Student: The target is a bacterial peroxiredoxin: MRKKKIIDGNKVSLQGIIVPADWDHKGNVVAYTLSTFDEKEYRIDPESENPSVVKFIGEKVFINGILIKKEHKSYLFVDTIWSF

The starting binder is a nanobody: QVQLVESGGGLVQAGGSLRLSCAASGITLSVAMMAWYRQDPGKQRALVARITSAGYTKYDDSVKGRFTISRDNAKNTVHLQMNSLKPEDTAVYYCNAFDKSTVKMYWGQGTQVTVSS

Modelled complex:
Amino acid sequence: MRKKKIIDGNKVSLQGIIVPADWDHKGNVVAYTLSTFDEKEYRIDPESENPSVVKFIGEKVFINGILIKKEHKSYLFVDTIWSF
Amino acid sequence: QVQLVESGGGLVQAGGSLRLSCAASGITLSVAMMAWYRQDPGKQRALVARITSAGYTKYDDSVKGRFTISRDNAKNTVHLQMNSLKPEDTAVYYCNAFDKSTVKMYWGQGTQVTVSS
């Protein structure tokens, strides 16, 4: 089994909807957030924005991931994601 | 070309109501995520209300119970019913559409809402 880079942070299981969080002047989305049903917002770590994350934008999702801190900001590193 | 055109803004006294409308062309709103944002001078645009294509809504805490977002797929429009307006609601309101197929955000030109005390 090949080891991945160790991600230092707290494991979480979250439900919500992935929505755009930021965009460039041409309207291209450059960041996403998980908007949870208990009304929390979790910025998606760009390194975990795989095709499955993009595929599920706007849908109800279950996410297992890791909350990590980068330069005093919290990010959600998406490990697994599925719609329900 | 995608166009979003807001209407329904204006001057209203505190406690009053306004209904904002956003008409779309070049994009089918029934499959888009739609939102209303507001912008105060010198600040970034802030979410007021969002509605997904499946109908899930989210509201900023300051407007919950007072504002209602809705869509009319037959007319390709989205609306924001604004009740119990307060002076703090004064801002330019923008209609926003997210098109998942192109991964692009589209914006209207905005409509001014001014609430006098």

How does it sit on the target?

Tutor: All structures and outcomes here are computed, not measured, so real binding may differ. Numbering runs sequentially along each chain, not by an antibody scheme.

The binder's Met33 in CDR1, with Phe98 and Met105 in CDR3, covers a hydrophobic patch formed by target Val19, Pro20, Trp23, Val29 and Ile57. Framework Tyr37 and Trp107 also meet target Trp23. CDR3 makes backbone hydrogen bonds to target Gly27 and Val29, while binder Lys58, Lys64 and Lys100 pair with target Glu41, Glu39 and Glu59, respectively. This design is our first baseline.

Student: Is there any binding benefit from valine in place of Tyr56 and tyrosine in place of Met105?

Tutor: None; the pair is a predicted liability. In the baseline, Tyr56 in CDR2 rests on target Ile17 and Lys60, and Met105 fits among target Pro20, Trp23 and Val29. The variant has no reliable pose, but valine may lack reach, or a rigid ring may fit less well than flexible methionine.

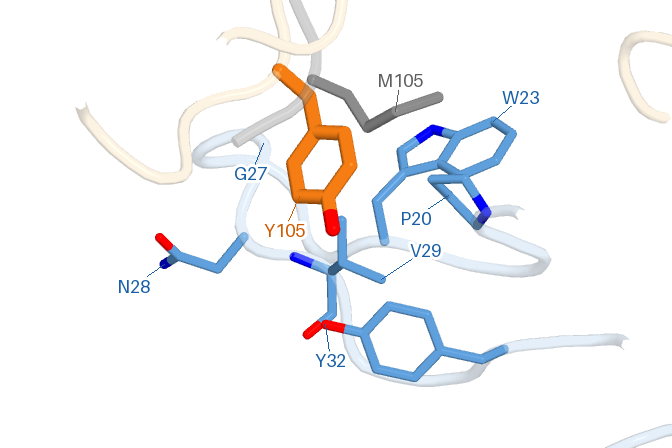
Tyrosine in place of Met105, overlaid on the earlier pose near target Pro20, Trp23 and Val29, with the old side chain gray, the new orange and the target's residues blue. Dashes in these pictures mark polar contacts in a single prediction; the text follows the consensus of the predictions, so the two can differ.

Student: Does the variant with isoleucine in place of Met33 and histidine in place of Phe98 outperform the baseline?

Tutor: It is predicted to, and becomes the baseline. Ile33 keeps target Val19 and trades Pro20 for Gly58. His98 keeps target Pro20 and Val29, leaves Ile57 and hydrogen-bonds to Tyr32, which phenylalanine cannot do. Binder Lys104 also gains a hydrogen bond to target Asn28. Either edit could be responsible.

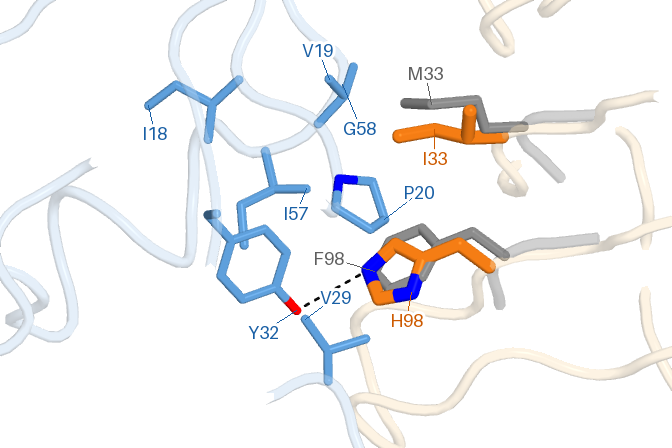
Histidine in place of Phe98 and isoleucine in place of Met33, near target Val19, Pro20 and Tyr32.

Student: Assume proline in place of Ile33 and arginine in place of Lys104. Is binding predicted to drop?

Tutor: Yes, sharply, and no dependable pose emerges. Proline may distort the backbone that holds residue 33 against target Val19. Arginine keeps the charge of CDR3's Lys104, so it seems the milder edit.

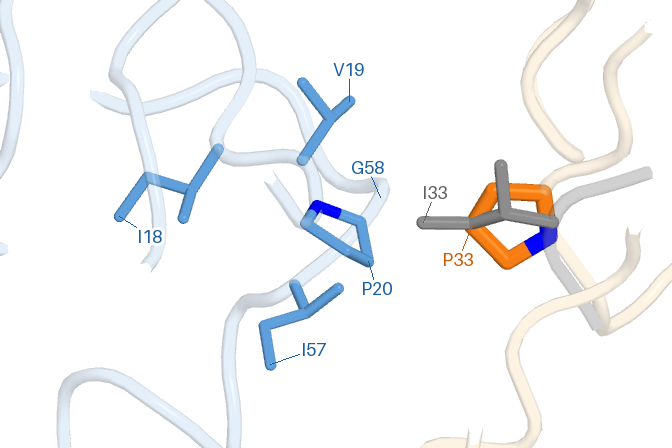
Proline in place of Ile33, near target Val19 and Gly58.

Student: Up, down or flat: where does binding go with proline in place of Arg50 and isoleucine in place of Val103?

Tutor: Far down, in the prediction. Pro50 in CDR2 still touches target Val19 but loses arginine's hydrogen bond to Ser35. Ile103 in CDR3 shifts from target Tyr32 to Val54, while binder Lys100 lets go of target Ile57. Both loops may be disturbed.

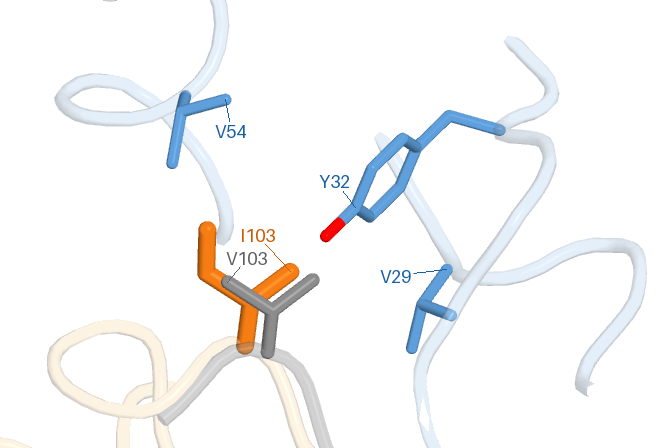
Isoleucine in place of Val103, near target Val29, Tyr32 and Val54.

Student: Consider asparagine in place of Val103 and alanine in place of Met105. Do they raise, lower or preserve binding?

Tutor: They roughly preserve predicted binding, so the baseline stays. Asn103 gains a hydrogen bond to target Tyr32 but loses the backbone bond to Val29. Little Ala105 keeps target Trp23 and Gly27 but no longer reaches Pro20 or Val29. Gains and losses may cancel.

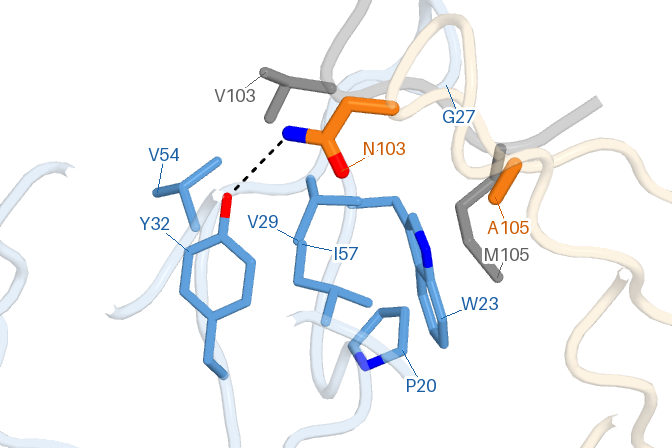
Asparagine in place of Val103 and alanine in place of Met105, near target Trp23, Val29 and Tyr32.

Student: Do glutamate in place of Tyr56 and aspartate in place of Lys104 leave affinity intact?

Tutor: No, predicted affinity falls steeply. The edits remove a ring from target Ile17 and reverse a charge beside target Asn28. With the variant's placement uncertain, contacts cannot say which matters.

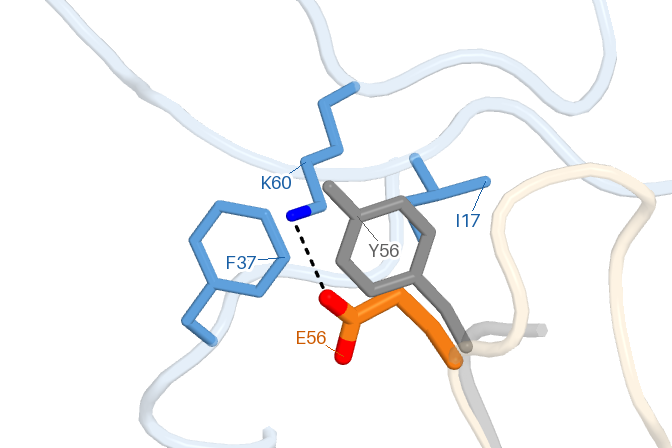
Glutamate in place of Tyr56, near target Ile17, Phe37 and Lys60.

Student: Any benefit from glycine in place of Ala54 and asparagine in place of Val103?

Tutor: Yes, a predicted benefit, and both join the baseline. Asn103's amide hydrogen-bonds to target Tyr32, taking over from binder His98, and this time the backbone bond to target Val29 survives. His98 now meets target Ile57, and Arg50 gains a salt bridge to target Glu41. Residue 54 makes no lasting contact either way, though glycine might help CDR2 settle.

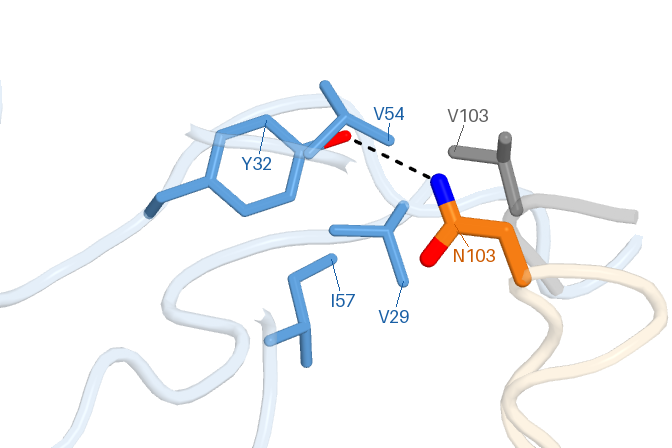
Asparagine in place of Val103, near target Val29 and Tyr32.

Student: Would phenylalanine in place of Leu29, threonine in place of Val31 and alanine in place of Ser53 outperform the baseline?

Tutor: Yes, as modelled, and all three carry forward. The two CDR1 positions have no stable contact before or after, and CDR2's Ser53 only grazes target Gly58 before the edit. The contacts don't explain this gain.

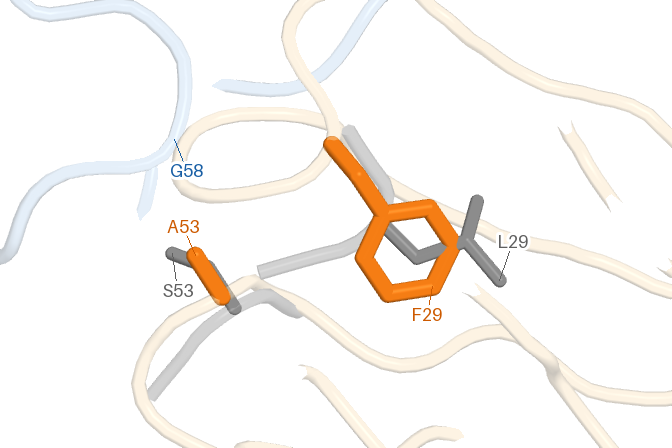
Alanine in place of Ser53 and phenylalanine in place of Leu29, with target Gly58.

Student: Suppose we have threonine in place of Ile33 and glutamine in place of Asn103. Is binding expected to drop?

Tutor: Yes, greatly. Smaller, more polar Thr33 loses target Val19 and Gly58. Gln103 keeps both hydrogen bonds but stops nestling against target Val29, and binder His98 leaves target Ile57. Lost packing is a plausible cause.

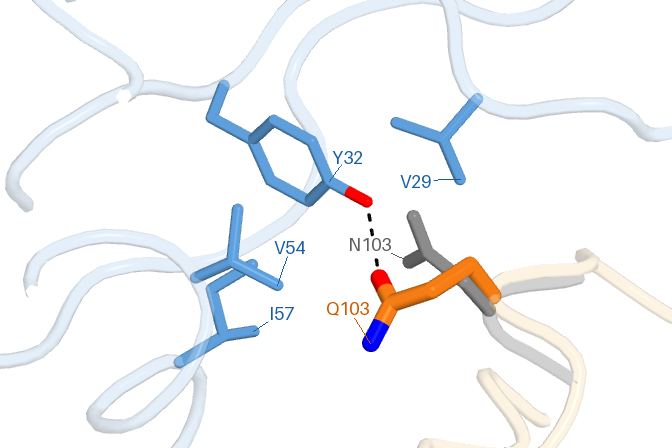
Glutamine in place of Asn103, near target Val29 and Tyr32.

Student: Up, down or flat for valine in place of Ile33 and glutamine in place of Tyr56?

Tutor: Predicted binding goes far down, with no trustworthy pose. Valine offers target Val19 one carbon fewer, and glutamine lacks the ring that lies against target Ile17, Phe37 and Lys60. Either might contribute.

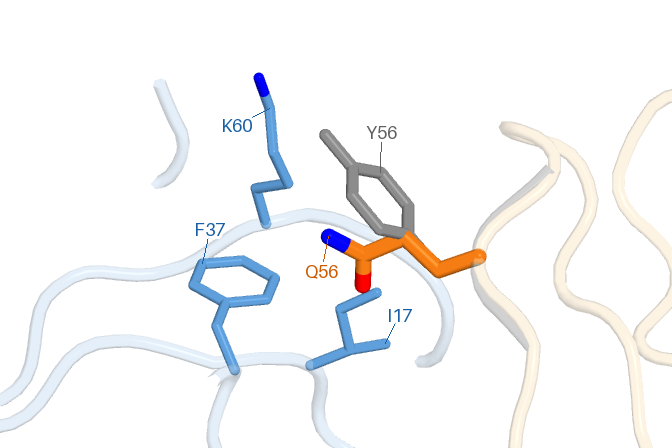
Glutamine in place of Tyr56, overlaid on the earlier pose near target Ile17, Phe37 and Lys60.

Student: Take lysine in place of Arg50 and phenylalanine in place of Asn103. Is binding raised, lowered or preserved?

Tutor: Much lowered, by prediction, and the pose is unresolved. Lysine may not span target Ser35 and Glu41 as arginine's forked tip does, and phenylalanine cannot reproduce the hydrogen bond to target Tyr32.

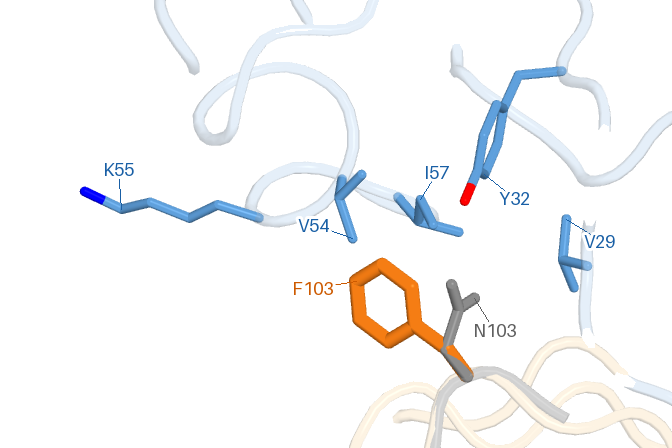
Phenylalanine in place of Asn103, overlaid on the earlier pose near target Val29 and Tyr32.

Student: Is affinity intact with leucine in place of Arg50, asparagine in place of Lys100 and glutamine in place of Lys104?

Tutor: No, computed affinity drops heavily. Leu50 keeps only target Val19, and Asn100 keeps its bond to target Ile57's backbone but loses Lys55 and Glu59. Gln104 hydrogen-bonds to target Lys26 and Asn28, apparently too little to offset losses that include two salt bridges.

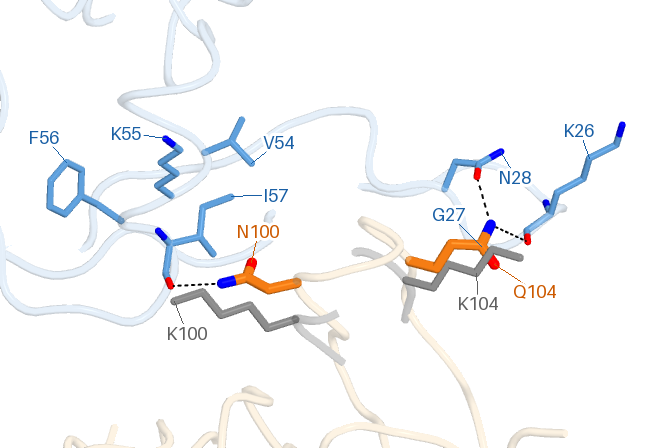
Glutamine in place of Lys104 and asparagine in place of Lys100, near target Lys26, Asn28 and Ile57.

Student: Any benefit from threonine in place of Ile33, tryptophan in place of Asn103 and arginine in place of Lys104?

Tutor: None; they are a large predicted liability. Thr33 again loses its contacts. Bulky Trp103 leans on target Val54, giving up the bonds to Val29 and Tyr32. Arg104 exchanges packing for a hydrogen bond to target Asn28, which seems not to compensate.

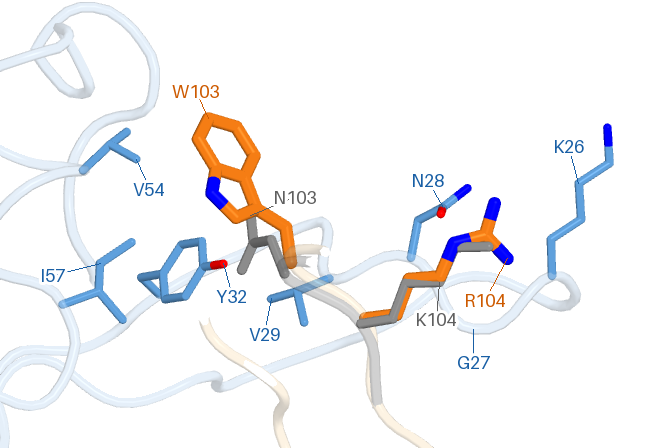
Tryptophan in place of Asn103 and arginine in place of Lys104, near target Asn28, Tyr32 and Val54.

Student: Does the variant with alanine in place of Ile33, lysine in place of Arg50 and threonine in place of Lys104 beat the baseline?

Tutor: No, it is predicted to do far worse and cannot be placed reliably. All three side chains shrink, possibly loosening the hold on target Val19, Glu41 and Asn28.

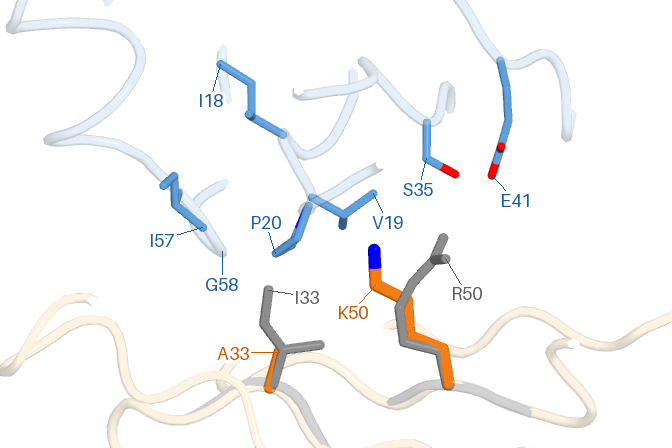
Lysine in place of Arg50 and alanine in place of Ile33, overlaid on the earlier pose near target Val19, Ser35 and Glu41.

Student: Assume serine in place of Ile33 and threonine in place of Lys58. Does predicted binding drop?

Tutor: Yes, a long way. Ser33 loses target Val19 and Gly58, neutral Thr58 in CDR2 loses the salt bridge to target Glu41, and Arg50 releases target Ser35. Both hydrophobic and charged anchoring appear to suffer.

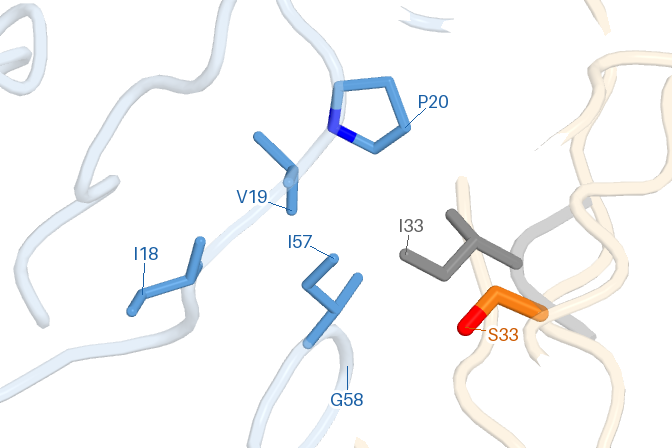
Serine in place of Ile33, near target Val19 and Gly58.

Student: Up, down or flat with lysine in place of Ile33, alanine in place of Thr52 and tryptophan in place of Lys100?

Tutor: Far down, as computed, without a settled pose. Lys33 would bring charge against hydrophobic target Val19, Ala52 in CDR2 would offer target Ile17 less surface, and Trp100 cannot form the salt bridge to target Glu59.

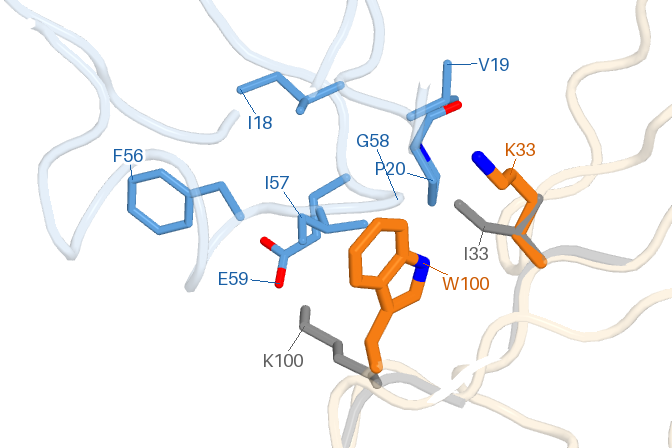
Tryptophan in place of Lys100 and lysine in place of Ile33, overlaid on the earlier pose near target Val19, Ile57 and Glu59.

Student: Consider asparagine in place of Thr52 and glutamate in place of Tyr56. Do they raise, lower or preserve binding?

Tutor: Predicted binding is about preserved, and the baseline stands. Asn52 trades target Ile17 for a hydrogen bond to Gly58's backbone. Glu56 loses target Phe37 but keeps Ile17 and forms a salt bridge with Lys60, perhaps compensating for the ring. This casts suspicion on Asp104 in the earlier Glu56 variant, though the backgrounds differ.

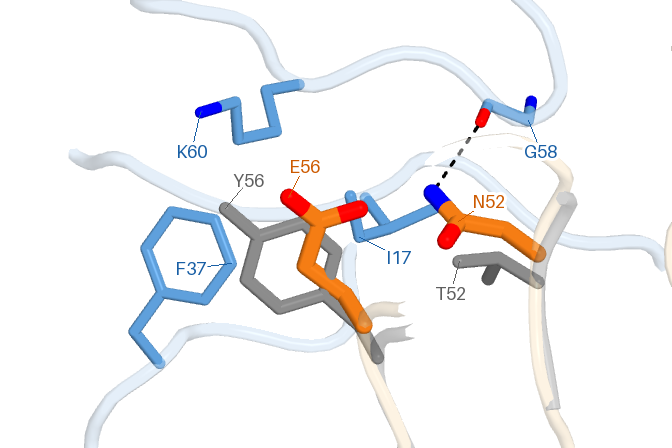
Glutamate in place of Tyr56 and asparagine in place of Thr52, near target Ile17, Gly58 and Lys60.

Student: Which design comes out best?

Tutor: The current baseline: QVQLVESGGGLVQAGGSLRLSCAASGITFSTAIMAWYRQDPGKQRALVARITAGGYTKYDDSVKGRFTISRDNAKNTVHLQMNSLKPEDTAVYYCNAHDKSTNKMYWGQGTQVTVSS

It carries Phe29, Thr31, Ile33, Ala53, Gly54, His98 and Asn103. Its predicted binding is far better than the starting design's, with a confidently modelled interface.

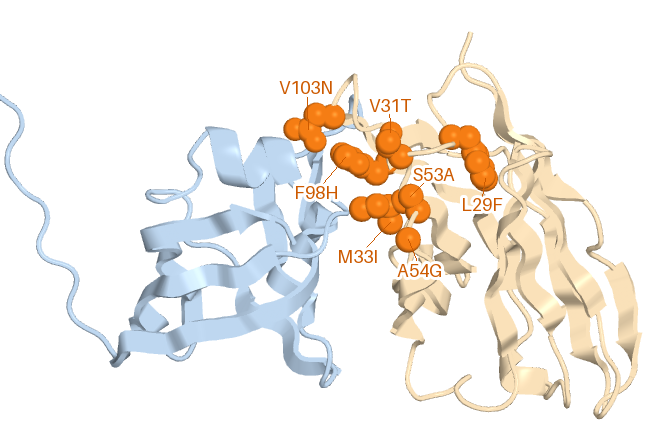
The final complex, with the target pale blue, the binder pale orange and side chains that differ from the start as orange spheres.

Student: So what does this target want from a binder?

Tutor: Edits always come in groups here, so single-position preferences are inferences. The predictions favor hydrophobic cover from Ile33 on target Val19, and from Tyr37, Met105 and Trp107 around target Trp23. They favor positive charges facing the target's glutamates, especially Arg50, Lys58 and Lys100. In CDR3 they favor His98 against target Pro20 and compact, polar Asn103 bonding to target Val29 and Tyr32.

Binder positions 56 and 105 can tolerate glutamate and alanine, respectively, with suitable partner edits. The predictions argue against smaller or charged residues at 33, proline at 33 or 50, bulky residues at 103, and giving up the salt bridges to target Glu41 and Glu59.